Edits to a minibinder against a clostridial XRE family regulator

The target was an XRE family transcriptional regulator from Clostridia.

Target sequence: MTIATIKLNLKAFQNLTNGLKDSDIAKRMGISTVQLWRVRLPDNDPRHNDPGVDFVAGLLAAFPGVKFEDVFFLDGPLRQRKRDSSGTEVSQVAEA

Starting minibinder sequence: SEEERLRRRLSREIDDIAALARRETRGPADRTTARSMIRVERRIESLAESGEENPALGIVIRQVLTALRRLLRILARRRAQ

Computed backbone of the complex, before any changes:
């Protein structure tokens, strides 16, 4: 949450992989079935992993017609980290 | 917002580079592939430069660059087989 991260669009991924077994999906993408399982967990599950490099590359390679923006999104931090003119360090912009 | 515009621009750049990688790795494997790899790598480096304007995106940019390089290598290997 404090930095920009890559997130999976779970609905889009489920639609893309509909009808495929998890072992086949993982094999196609070149990832482990554990990694596939963890990425699909809810963000608030302590076992959840965001999609890593292997997941992103594997998905785009395994499904050549798919765009990054179709199945992933960037979930970023707040707008900017500049200090307010007061010199006080704040993580949120005064206009937020 | 500026961050939202940057995120959208980054996503489009990722897709442009992925499309280039797919295009450059189509067809028969030969020495032309080495030049194609360089072309894609230059586009990846251009993305790295664009991301430097927003330090909050620094970690995600490195992940994206690594993922794009991995994608290119996967696609190139499929051609070579």
């Amino acid at each position: 949450m404090t930095i920009a991260t890559i997130k999976l669009n779970l609905k889009a991924f489920q639609n893309l992989t509909n009808g495929l077994k998890d072992s086949d999906i993982a094999k196609r993408m070149g990832i482990s079935t554990v990694q596939l399982w963890r990425v699909r967990l809810p963000d608030n599950d302590p076992r959840h992993n965001d999609p890593g490099v292997d997941f992103v590359a594997g998905l785009l390679a395994a499904f050549p017609g798919v765009k990054f923006e179709d199945v992933f999104f960037l979930d970023g931090p707040l707008r900017q980290r500049k200090r307010d003119s007061s010199g006080t360090e704040v993580s949120q912009v005064a206009e937020a | 917002s500026e961050e939202e515009r940057l995120r959208r621009r980054l996503s489009r750049e990722i897709d442009d580079i992925a499309a280039l990688a797919r295009r450059e790795t189509r067809g028969p494997a030969d020495r032309t592939t080495a030049r194609s790899m360089i072309r894609v790598e230059r586009r990846i480096e251009s993305l790295a430069e664009s991301g430097e304007e927003n330090p909050a995106l620094g970690i995600v940019i490195r992940q994206v660059l690594t993922a794009l390089r991995r994608l290119l290598r996967i696609l190139a290997r499929r051609r070579a087989q």

All structures and binding outcomes were predicted by computation rather than measured.

1. The first round changed V to F at position 40 and A to W at position 56, and modelling indicated improved binding. Binder A56 had only grazed target I3, whereas W56 lay against M1, I3, R79 and R81. F40, in helix 2, made no steady contact. Neither edit was tested alone, and both entered the template, the best design so far.

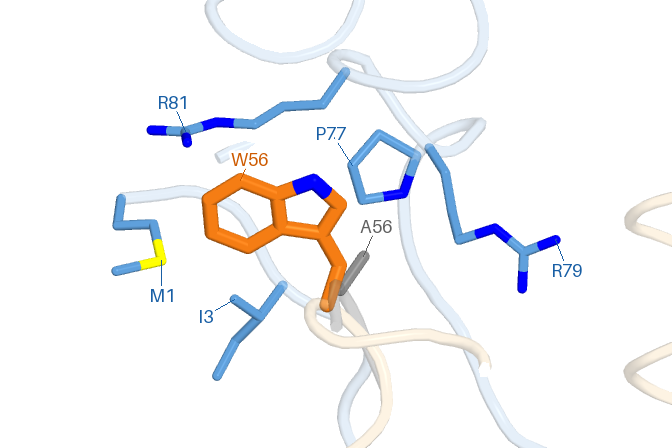
A to W at position 56 near target M1, I3, R79 and R81, with the old side chain gray, the new one orange and target residues blue. Each close-up shows one of several predicted models, with close polar atoms joined by dashes; the text goes by what most predictions agree on, which may be fewer bonds.

2. With D to Q at position 15, N to Y at position 54 and L to K at position 57, binding was expected to fall far below the template's. No reliable pose emerged. Binder D15 had hydrogen-bonded to the backbone of target F68, N54 had rested on R79, and L57 had brushed A4. Disturbing any of these could have been responsible.

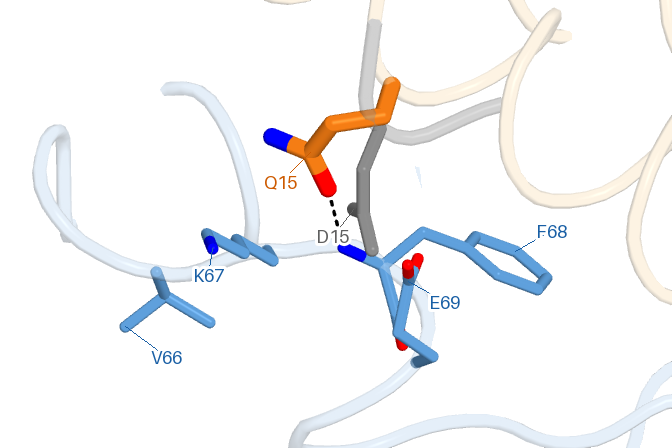
D to Q at position 15, with target K67, F68 and E69.

3. Changing E to Y at position 3 and R to L at position 7 made a much looser binder in the prediction, with no credible placement. In helix 1, binder E3 had hydrogen-bonded to the target backbone at L78, and R7 at L74 and G76. Leucine's side chain cannot form such bonds and tyrosine has a different reach, so polar anchors may have been lost.

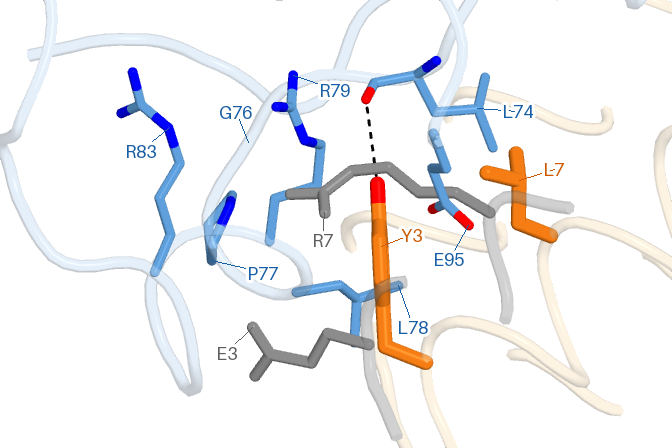
E to Y at position 3 and R to L at position 7, with target L74, G76, L78 and R79.

4. Checked in silico, E to W at position 3, R to F at position 22 and Q to H at position 63 looked like a severe downgrade. The pose was uncertain. Besides the removal of binder E3, phenylalanine could not reproduce the hydrogen bonds from R22 to the backbone of target L60, F63, P64 and V66, a plausible cost. Binder Q63 had only skimmed target I6 and V53.

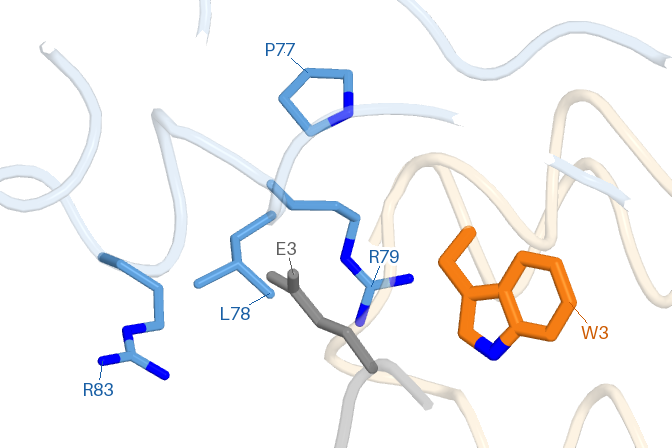
E to W at position 3, laid onto the template's pose, with target P77, L78 and R79.

5. In terms of predicted binding, E to P at position 2 with W to A at position 56 was an improvement. Position 2 had no steady contact either way. The restored binder A56 kept only target R79 of tryptophan's partners but formed a backbone-to-backbone hydrogen bond with A4, while binder N54 gained a bond to the L78 backbone. A smaller side chain perhaps let the main chains approach. Both edits were carried forward.

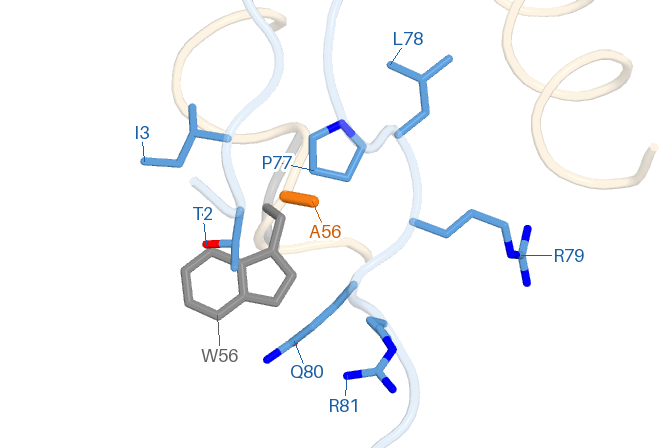
W to A at position 56, with target I3, L78, R79 and R81.

6. Modelled binding with L to E at position 47 and R to I at position 70 worsened sharply. In helix 3, binder I70 still touched target V53 and A57 but lacked arginine's salt bridge to D54. Binder A56 also lost its bond to target A4, and V60 its packing against T5 and I6. Position 47 had no steady contact before or after, making the lost charge pair the likelier cause.

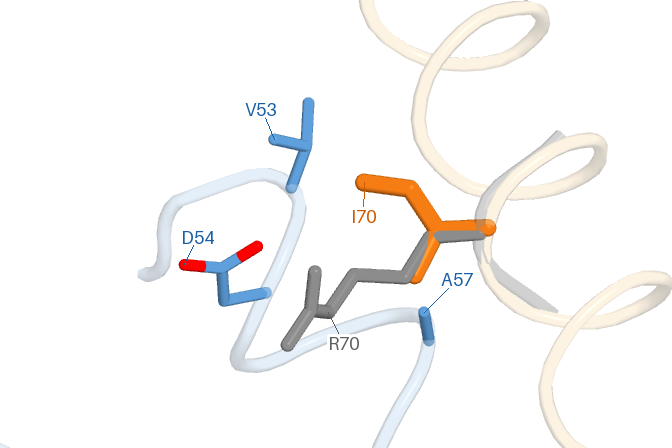
R to I at position 70, with target V53, D54 and A57.

7. For E to S at position 41, L to E at position 47 and L to V at position 57, the model returned improved binding. Binder E47 now met target L78, V57 kept leucine's contact with that residue, and position 41 remained without a steady partner. The pose shifted: helix 1 residues E3 and L6 left target L78, while helix 2 residues A29, T32 and T33 reached P64, K67 and L60, respectively. The gain may have reflected this rearrangement, and all three edits joined the template.

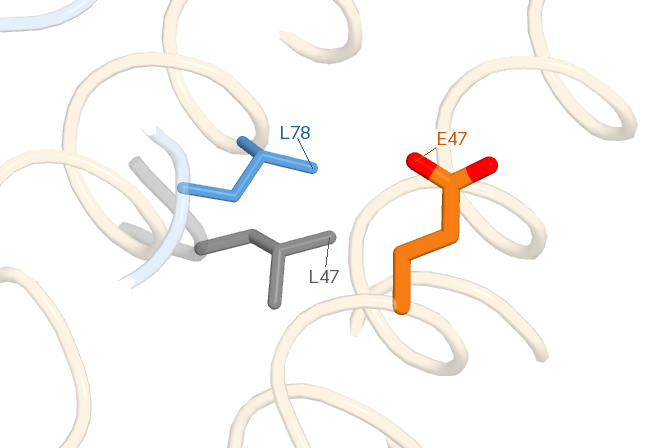
L to E at position 47 beside target L78, with the old binder laid onto the new pose.

8. Once E to D at position 52, A to G at position 56 and A to E at position 67 were introduced, binding was expected to decrease greatly. No dependable pose was found. Binder E52 and A56 had made only marginal contact, but A67 had sat against target V53 and V56. Glutamate probably suited that nonpolar patch poorly, and glycine may have loosened helix 3.

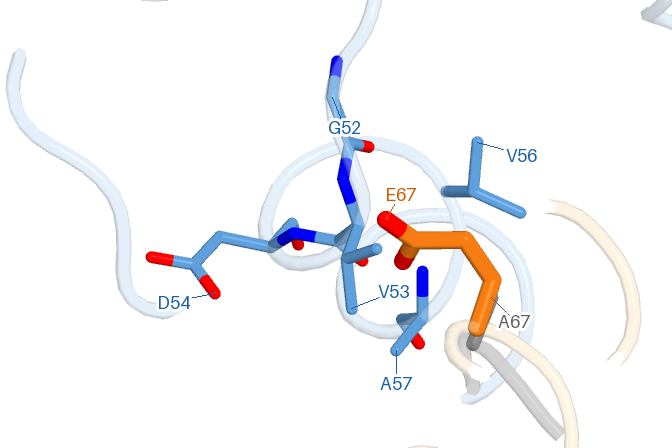
A to E at position 67, laid onto the template's pose, with target V53, D54 and V56.

9. Changing S to D at position 36 and E to L at position 52 was predicted to give a far looser binder. Binder D36 stayed against target K67 but lost serine's hydrogen bond to the F68 backbone, and L52 gave up faint contacts with R79 and Q80. Target E69 switched its salt bridge from binder R39 to R43, while binder E47 and N54 ceased packing against L78. A carboxylate near target E69 may have unsettled helix 2.

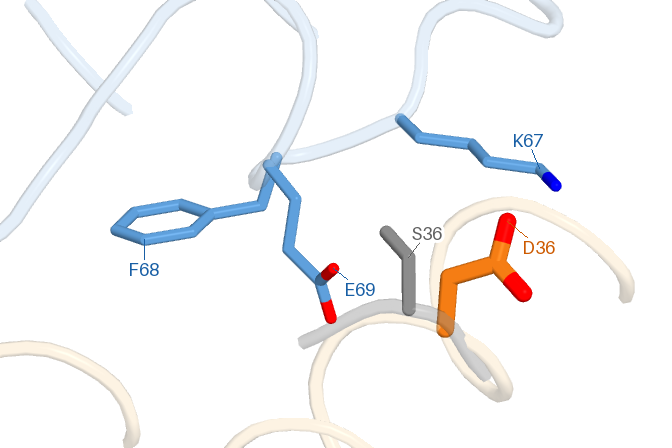
S to D at position 36, with target K67, F68 and E69.

10. In silico, A to S at position 67 with R to E at position 78 looked about even, and the template stood. Binder S67 kept its contact with target V56 but not V53, and E78 lost arginine's packing and backbone hydrogen bond at A61. A small polar residue thus seemed tolerable at position 67, and the R78 contacts dispensable.

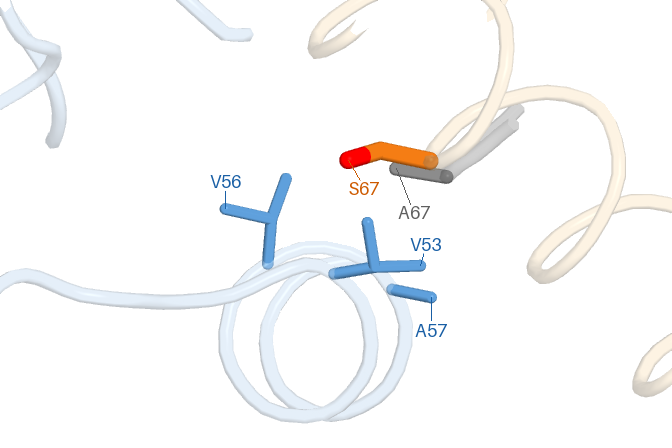
A to S at position 67, with target V53, V56 and A57.

11. For computed binding, V to T at position 57 with V to I at position 60 was neither a gain nor a loss. Binder I60 added target T5 to valine's partners A4, I6 and L74. However, T57 scarcely reached target L78, and binder N54 stopped packing against R79 and Q80. Small gains and losses may have cancelled.

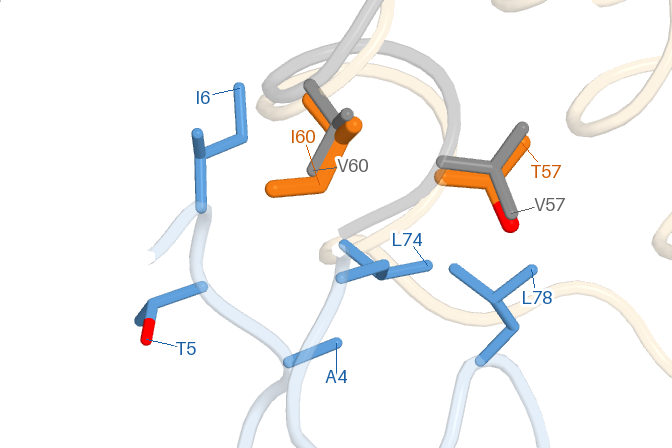
V to I at position 60 and V to T at position 57, with target A4, T5, I6, L74 and L78.

12. Predicted binding with R to N at position 35, N to L at position 54 and R to Q at position 78 held. Position 35 had no steady partner in either form. Binder L54 lost asparagine's hydrogen bonds to target P77 and L78 and its packing along L78 to Q80, and Q78 no longer engaged A61. Despite its many contacts, the loop residue N54 appeared inessential.

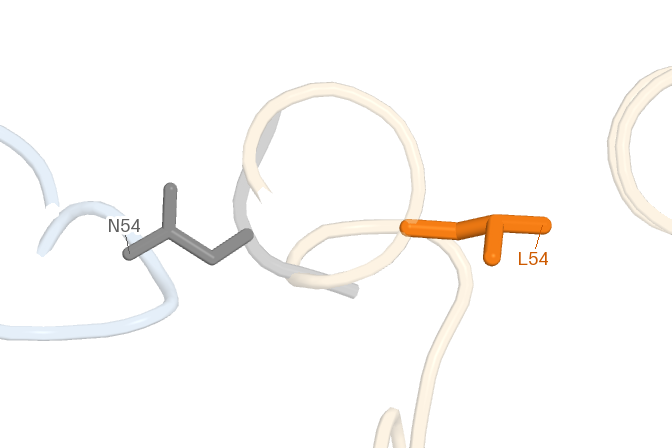
N to L at position 54, with the old binder laid onto the new pose and no target residue near enough to draw.

13. For E to T at position 53 and P to V at position 55, the model reported essentially unaltered binding. Both binder loop positions lost a glancing contact with target Q80, and neighbouring N54 no longer rested on L78 or R79. This again suggested that the loop contributed little.

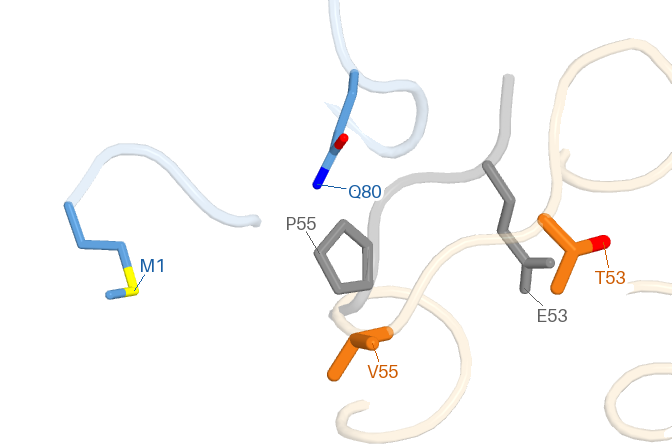
P to V at position 55 and E to T at position 53, with target M1 and Q80.

14. With S to N at position 36 and V to A at position 57, binding was expected to decrease. Binder N36 preserved serine's contacts with target K67 and F68 and added a hydrogen bond to E69, but the salt bridge from binder R39 to E69 disappeared. The shorter A57 hardly met target L78. As in round 9, displacing R39 may have been costly.

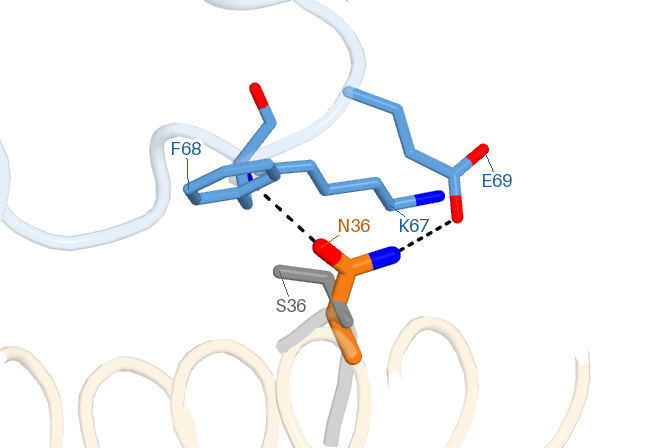
S to N at position 36, with target K67, F68 and E69.

15. Changing N to D at position 54 and V to A at position 57 left the modelled binder neither tighter nor looser. Binder D54 lay against target L78 and R79, bonding to the R79 backbone instead of P77 and L78, while A57 again only grazed L78. Tolerance of A57 here pointed to N36 as the likelier liability in round 14.

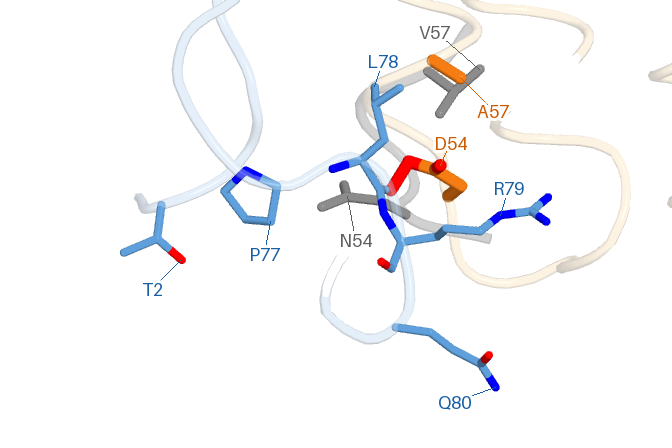
N to D at position 54 and V to A at position 57, with target P77, L78, R79 and Q80.

16. Assessed computationally, M to Y at position 37 with A to G at position 56 looked like a major downgrade. Binder Y37 added target V56 to methionine's partners L60 and F68, but binder L71 lost its contact with L60. The rigid ring may have crowded this patch. G56, which only brushed target I3, also featured in round 8, so a weakened helix was another possibility.

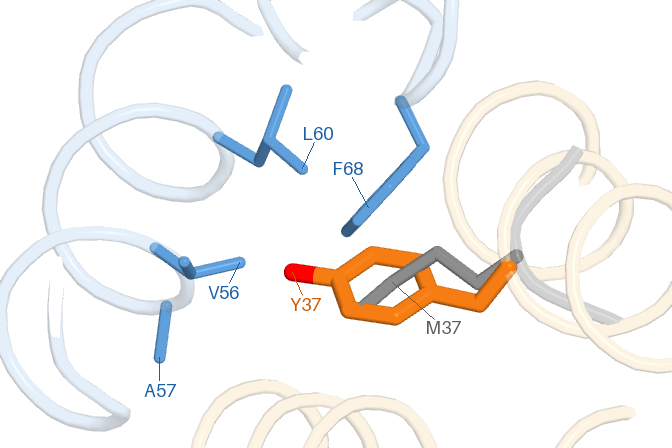
M to Y at position 37, with target V56, L60 and F68.

17. In predicted binding, F to I at position 40, E to S at position 52 and L to E at position 71 were a large step backward. The variant could not be placed with confidence. Binder F40 had rested on target F68 and L71 on L60 and A61, whereas E52 was peripheral. Shrinking one hydrophobic side chain and charging another probably undermined the interface.

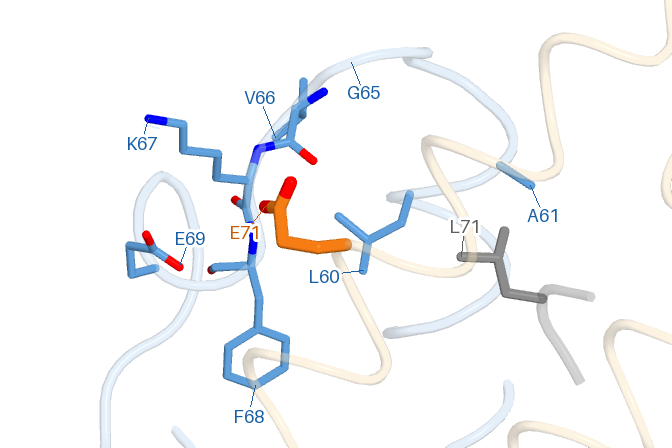
L to E at position 71, laid onto the template's pose, with target L60, A61 and F68.

The best design was the template from round 7, which had a confidently modelled interface and was predicted to bind far better than the start. It carried P2, F40, S41, E47 and V57, with position 56 back at alanine.

Final sequence: SPEERLRRRLSREIDDIAALARRETRGPADRTTARSMIRFSRRIESEAESGEENPAVGIVIRQVLTALRRLLRILARRRAQ

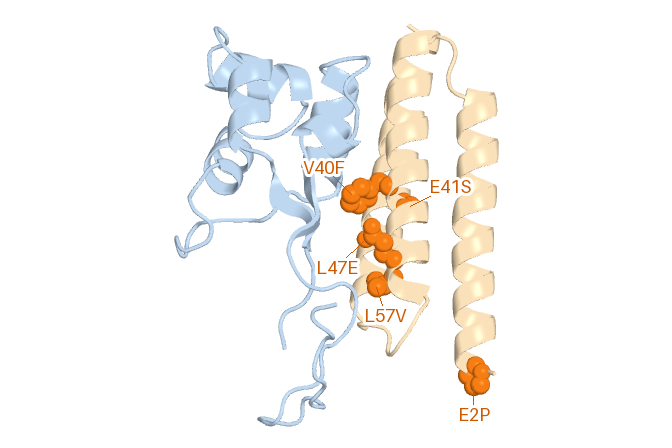
The final complex, with the target pale blue, the binder pale orange and side chains that differ from the start as orange spheres.

Overall, the predictions favored a binder whose helices 2 and 3 covered the target's nonpolar surface with hydrophobic side chains. Binder M37, F40 and V64 met target F68, L71 and I74 spanned A57, L60 and A61, and valine or isoleucine at position 60 lay on A4, I6 and L74. A small residue at position 67, alanine or serine, suited the spot beside target V56. The favored polar contacts were a hydrogen bond from binder S36 to the target F68 backbone and salt bridges from binder R39 and R70 to target E69 and D54. Binder I44, E47 and V57 gathered around target L78, although position 57 tolerated change, as did positions 53 to 55 and 78.

Because edits always came in combination, individual liabilities remained inferences. The predictions disfavored designs with glutamate at binder position 67 or 71, aspartate or asparagine at 36, tyrosine at 37, glycine at 56, or isoleucine in place of F40 or R70. Extra contacts from a larger side chain did not in themselves ensure better predicted binding.